User: Which surface of Streptomyces 5-formyltetrahydrofolate cyclo-ligase does this 72-residue minibinder cover?

Target: MSHLRPEEDSAKRSLRRGILTVRARLTADDARETEASLAARALELPELARARTVAAYVSMGSEPGTRALLDALHARGVRVLLPVLLADNDLDWGTYDGPDSLAPVRLGGRMTLLEPAGTRLGPEAVLGADAVLLPGLAVDGRGMRLGRGGGSYDRVLARLERAGADPALVVLLHDSEVVGHVPEEPHDRPVHAAVTPSGVHRFR

Starting binder: MSKEYKEAVEAYEELDKNFDKVKEMPFEEAMEISNGVIEKIEKVEEDDFILFLYLDQVVVYTREIFEKAKKQ

Backbone model:
Amino acid sequence: MSHLRPEEDSAKRSLRRGILTVRARLTADDARETEASLAARALELPELARARTVAAYVSMGSEPGTRALLDALHARGVRVLLPVLLADNDLDWGTYDGPDSLAPVRLGGRMTLLEPAGTRLGPEAVLGADAVLLPGLAVDGRGMRLGRGGGSYDRVLARLERAGADPALVVLLHDSEVVGHVPEEPHDRPVHAAVTPSGVHRFR
Amino acid sequence: MSKEYKEAVEAYEELDKNFDKVKEMPFEEAMEISNGVIEKIEKVEEDDFILFLYLDQVVVYTREIFEKAKKQ
């Protein structure tokens, strides 16, 4: 959903496609290293290192890998919530109980995502998170996140705001995806930090 | 749904269906096919989550083409 002027909506689309084009050229030799580095950098944030409950996600496609981070949080006894995609693009939640607790869900063709196989907790389960990890394509110096266009995490953020919940909001990105400017929408909310394989970027 | 949208979906689905064969093609031919699909998706003016997922999957396919070329 977009309320931007036509030029800004086109700018978002152009930025997304530019980011994905760069991702296409990232080497697989770096993928395991990227995943491990992302986990290490994310745990440098006190908001994650001391969290009791983290709403996270299983990386897909060209995203920086999150599996090492999920396993590290789980091994520390953190309650990790993972999204379940609903038909209206809202998110339900289930717990991460280790790699065998994930089930593939087809999105179309050969495309799948991994979801928790166990009990669904309801969309409001995210209200109990101390931190929320967000997928995205870019972030700027104000903490404005460019999402993937489906609105699932915008719905999550709106739910948090309506409930007065204030978890740490952390976007996980590749190093090149901290950019100069993300076109904003009137109701966009900045994230607190971005984590890339090379470092932590705090915005507030 | 625009004509460009329908053409992008059809191009993606054809690549997706045939990727095992495309991956075995010479590097330049495989890249031309994947880039052609990207070009068709880029023509679509609608902002759409499904097309984003398709574009992202083409990115994954493009990486596999690069990976195969590196192994020789």

Advisor: It covers an arginine-rich target helix, including R17, L20 and R25, and a neighbouring surface around target M60, S62, R110, M111 and R148, mostly using its own helix 3. Structures and outcomes here are computed, not measured, with each effect drawn from a comparison of predicted interfaces. Each step modifies the incumbent, the best design so far. Residues are the binder's unless labelled as the target's.

User: What does Y61E do in helix 3?

Advisor: It is predicted to be neutral, so Y61 stays. Tyrosine only grazes target R110, whereas glutamate forms a salt bridge with it. Y54 loses contact with target M111, which may offset the gain.

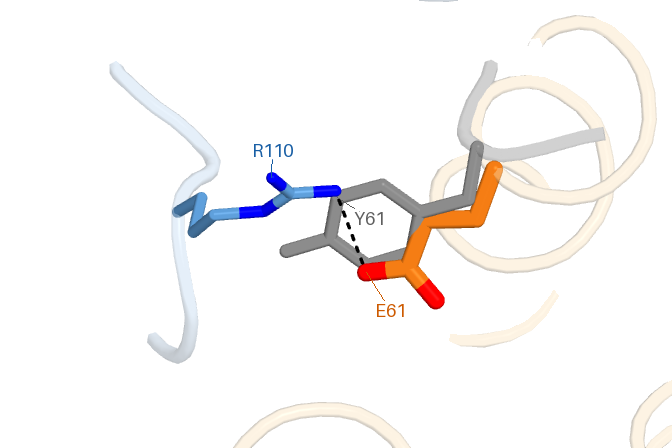
Y61E beside target R110, with the old side chain gray, the new one orange and target residues blue. Here and below, any dashes link polar atoms that lie close in one sampled model; a bond that most other predictions lack is treated as absent in the text.

User: And E42D+F52I, in helices 2 and 3?

Advisor: The pair ranks higher and becomes the incumbent. E42 rested against target R17, while D42 hydrogen-bonds to it through the binder's backbone. Isoleucine trades target L137 for target R16, and D56 gains a salt bridge to target R148. This step alone cannot apportion the credit.

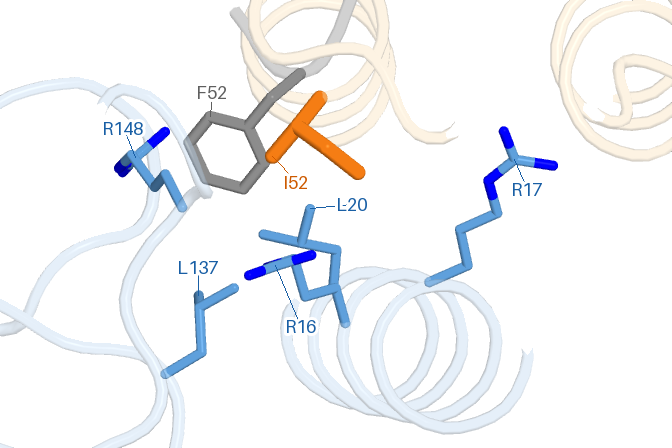
F52I among target R16, R17, L20, L137 and R148.

User: What about E67V, late in helix 3?

Advisor: The modelled interaction gets weaker. Glutamate touches target A28, albeit near the like charge of target D29, while valine makes no lasting contact. Losing that contact may cost more than relieving the repulsion gains.

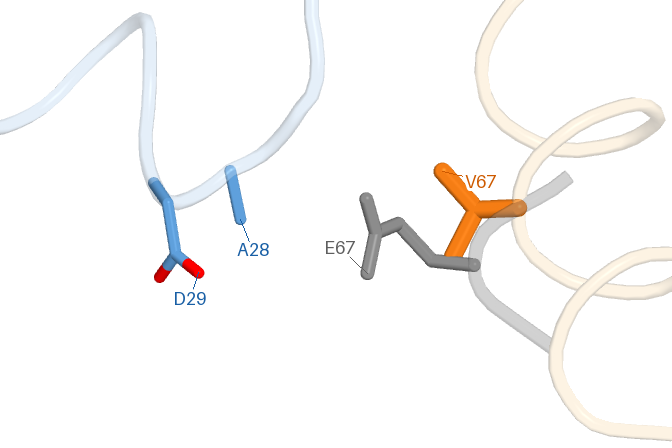
E67V near target A28 and D29.

User: How does L51E+R63L fare, both in helix 3?

Advisor: It ranks far lower. L51 only brushed target R17, and R63 target G61, yet the variant cannot be placed reliably. Such faint contacts do not explain this, and neither replacement can be blamed alone.

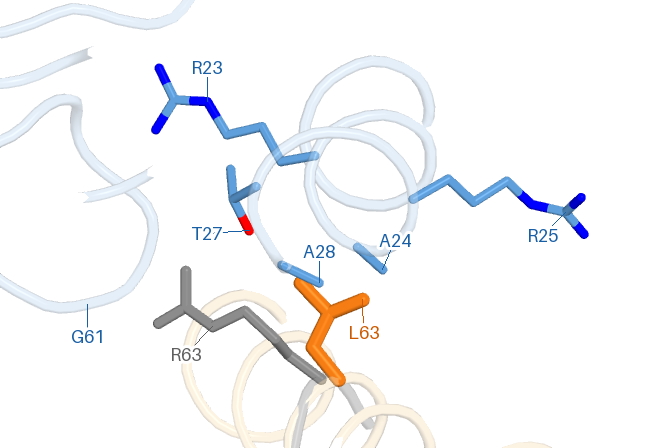
R63L laid onto the earlier pose, near target R23, A24, R25 and G61.

User: What about E46W, in the loop before helix 3?

Advisor: It is predicted to be deleterious. Glutamate skims target R13 and R17. Tryptophan settles against the former, but the backbones of I41 and V44 lose their hydrogen bonds to the latter, perhaps displaced by the bulky ring.

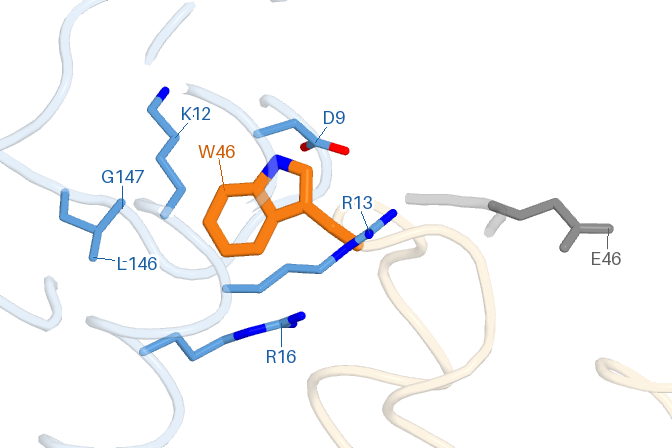
E46W near target D9, K12, R13 and R16, with the old binder laid onto the new pose.

User: And D42E, restoring the starting residue?

Advisor: That ranks lower, so D42 stays. Both residues make the backbone hydrogen bond to target R17, though Y61 loses touch with target R110. This isolates a preference for the shorter acid that its own contacts do not explain.

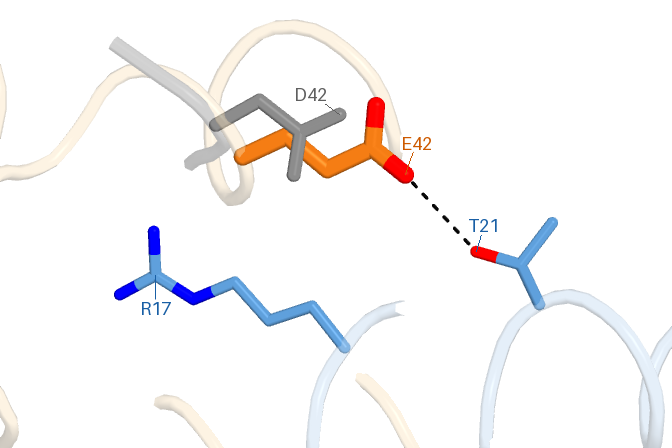
D42E beside target R17 and T21.

User: What does D16H do in helix 1?

Advisor: It weakens the modelled interaction. Histidine still touches target R110 but lacks aspartate's backbone-mediated hydrogen bond, and D20 loses its salt bridge to that arginine. An acid probably suits this positive neighbour better.

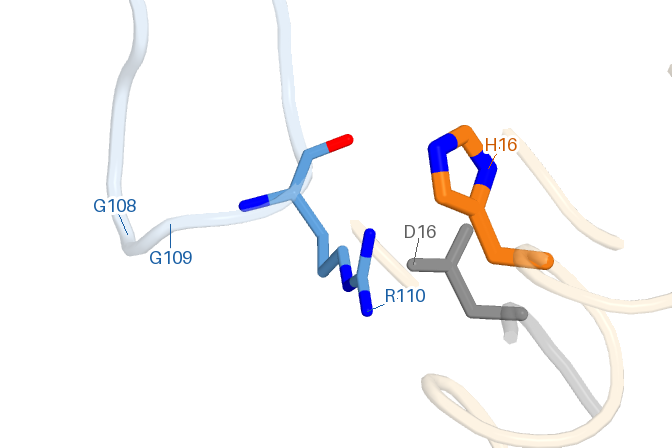
D16H beside target G108, G109 and R110.

User: And E14W+I52D, in helices 1 and 3?

Advisor: Together they rank lower. Neither residue at position 14 holds a target contact. D52 keeps target R148 but leaves target R16, which also loses its salt bridge with D47. Position 52 may prefer a hydrophobic side chain, though E14W could contribute.

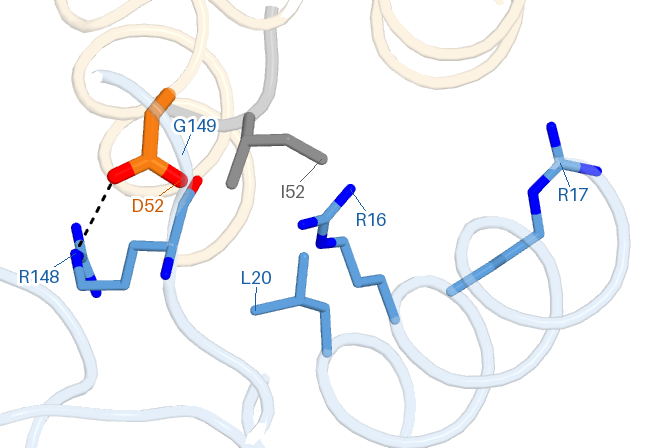
I52D among target R16, R17, L20 and R148.

User: What happens with L53Y in helix 3?

Advisor: The modelled interaction gets weaker. Leucine touches target M111, and tyrosine adds target M60 and R148. However, F49 loses that arginine and D47 its salt bridge to target R16, so the larger ring may disturb its neighbours.

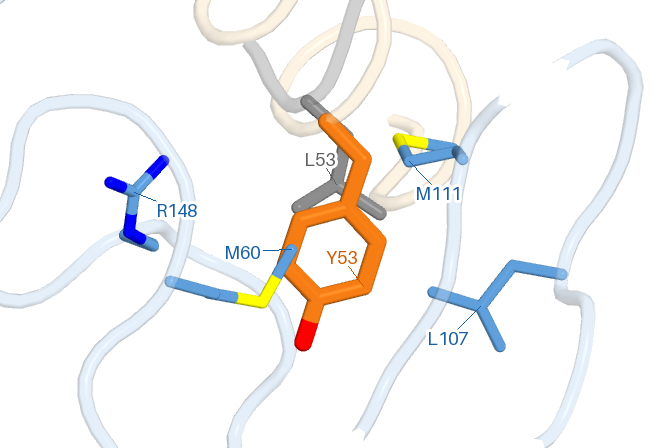
L53Y among target M60, L107, M111 and R148.

User: And L53P at the same position?

Advisor: It is predicted to be strongly deleterious. Where leucine met target M111, the variant has no dependable placement. Proline lacks the backbone NH used in helical hydrogen bonding and may distort helix 3.

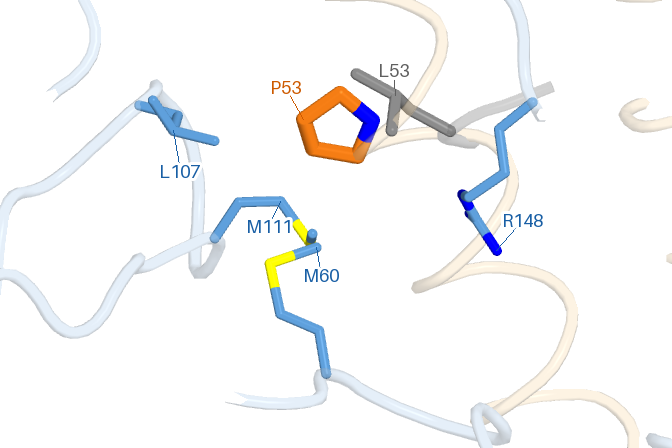
L53P with target M60, L107, M111 and R148.

User: What does R63E do, further along helix 3?

Advisor: The modelled interaction gets much stronger, and this becomes the incumbent. Arginine hardly reached target G61, whereas glutamate lies against target A24 and forms a salt bridge with target R25. The binder shifts: D16 replaces D20 as the salt-bridge partner of target R110, and D42 gains a salt bridge to target R17. Reversing the charge plausibly suits the positive target helix.

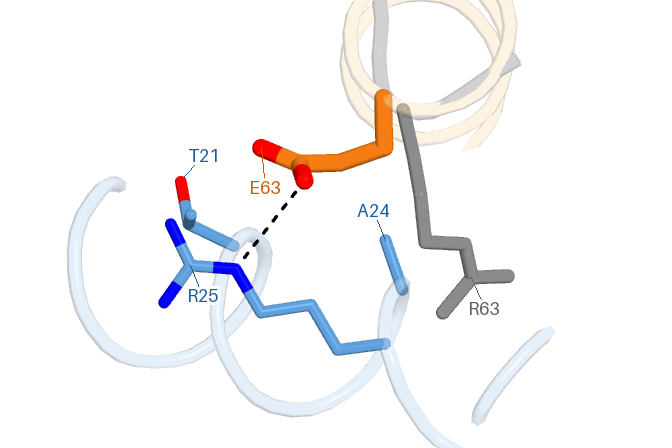
R63E near target T21, A24 and R25, with the old binder laid onto the new pose.

User: How about D48E+Y54F, in the loop and helix 3?

Advisor: The combination ranks lower. D48 skirted target G149 and G150, while E48 hydrogen-bonds to target N89. Phenylalanine keeps tyrosine's contacts with target G108 and M111 and adds target L107, which I50 loses. D56 also loses its hydrogen bond to the backbone of target S62. These losses may matter, but neither replacement is isolated.

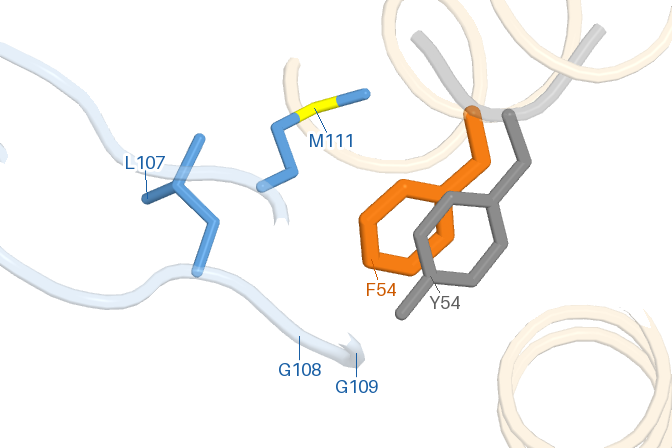
Y54F beside target L107, G108, G109 and M111.

User: And F49A, early in helix 3?

Advisor: The prediction is deleterious. Alanine retains target L85 but loses target R148, suggesting that an aromatic ring offers the arginine a useful surface that a methyl group cannot.

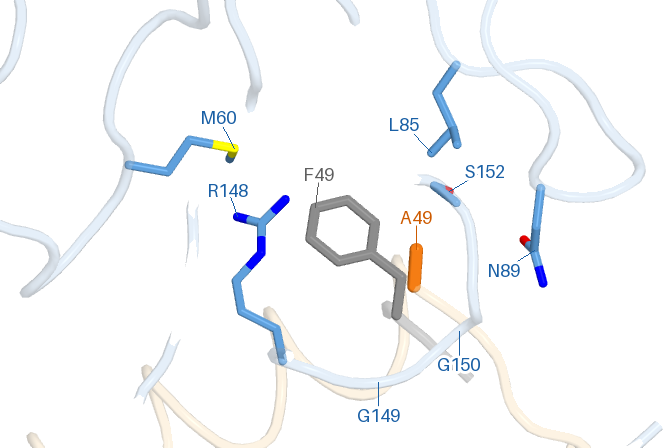
F49A among target M60, L85, R148 and G150.

User: What about E63S?

Advisor: It ranks far lower. Serine keeps target A24 and hydrogen-bonds to the backbone of target L26, but the salt bridge to target R25 disappears and the binder moves. This supports negative charge, beyond simply removing arginine, as the advantage at position 63.

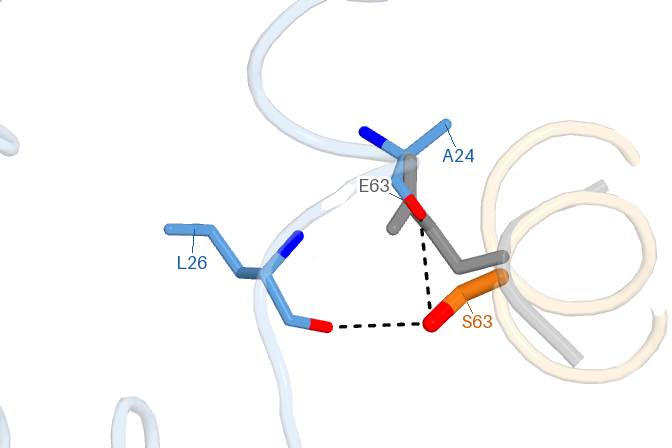
E63S near target A24 and L26, with the old binder laid onto the new pose.

User: And I52F, restoring the starting residue there?

Advisor: It is predicted to be beneficial and is carried forward. Phenylalanine keeps target R148 and exchanges target R16 for the hydrophobic target L20 and L137, which it probably fits better. Y54 also gains a hydrogen bond to the backbone of target G109. The earlier paired gain may thus have come from E42D, although the pose has since changed.

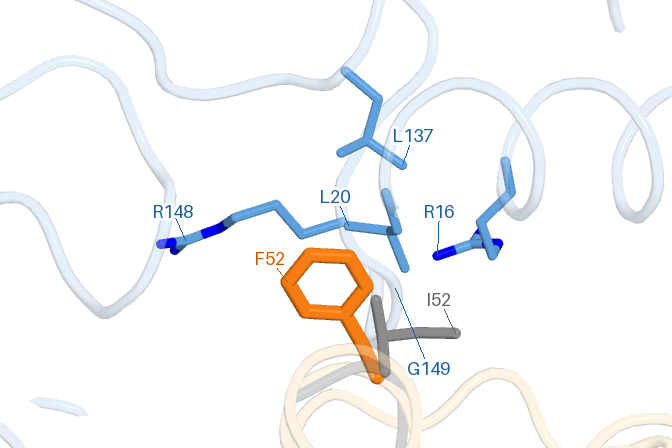
I52F among target R16, L20, L137 and R148.

User: What does L53P do on this incumbent?

Advisor: It ranks lower, though now the variant can be placed. Proline keeps leucine's contact with target M60 and adds target M111, but Y54 loses its hydrogen bond to target G109. Backbone strain is again plausible, with a severity that depends on the surrounding design.

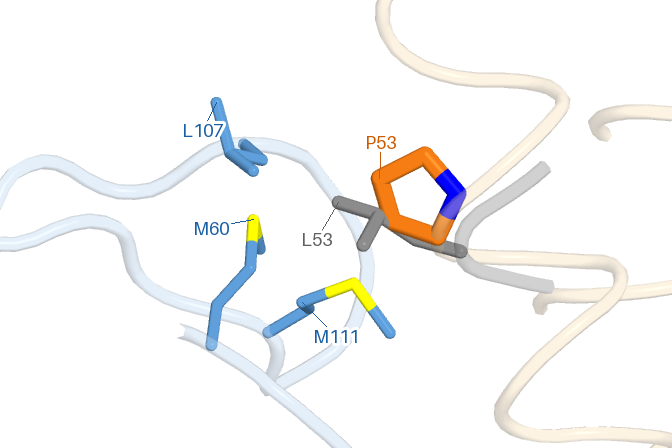
L53P beside target M60, L107 and M111.

User: And D42L in helix 2?

Advisor: The modelled interaction gets weaker. Leucine still touches target R13 but cannot form aspartate's salt bridge with target R17. A new hydrogen bond from N35 to that arginine apparently does not compensate.

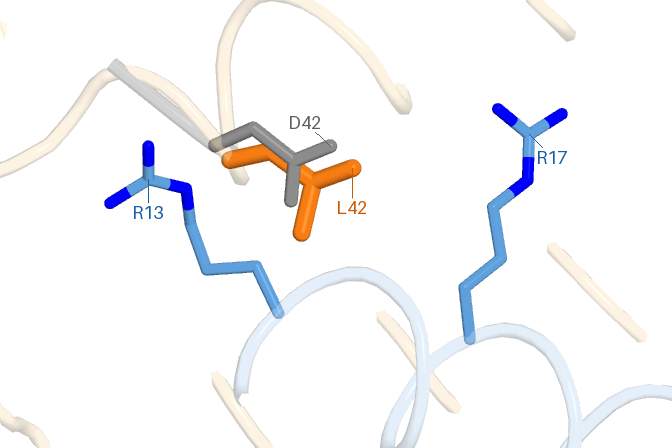
D42L beside target R13 and R17.

User: Which design ranks highest overall?

Advisor: The incumbent carrying E42D+R63E, with F52 restored. It ranks far higher than the start, and its interface is predicted with confidence.

Final binder: MSKEYKEAVEAYEELDKNFDKVKEMPFEEAMEISNGVIEKIDKVEEDDFILFLYLDQVVVYTEEIFEKAKKQ

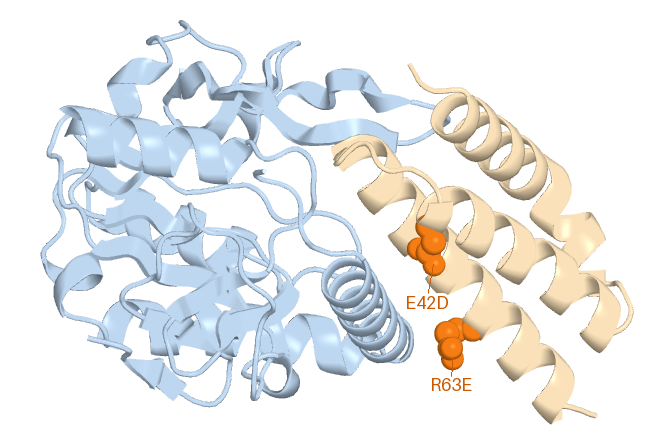
The final complex, with the target pale blue, the binder pale orange and the E42D+R63E side chains as orange spheres.

User: What does this target want from a binder?

Advisor: The predictions favor acids facing the target's arginines around a largely hydrophobic centre. The clearest case is E63 against target R25, joined by the short acid D42 against target R17 and D16 against target R110.

In the centre, they favor aromatic rings at F49, beside target R148, and F52, against target L20 and L137, with leucine at position 53 by target M60. Y54 and D56 supply hydrogen bonds to target G109 and S62, though neither is varied alone.

They disfavor proline or tyrosine at position 53, alanine at 49, tryptophan at 46, and giving up the acids at 16, 42, 63 or 67. A new contact is not enough by itself, since several lower-ranking variants gain one while their neighbours lose others.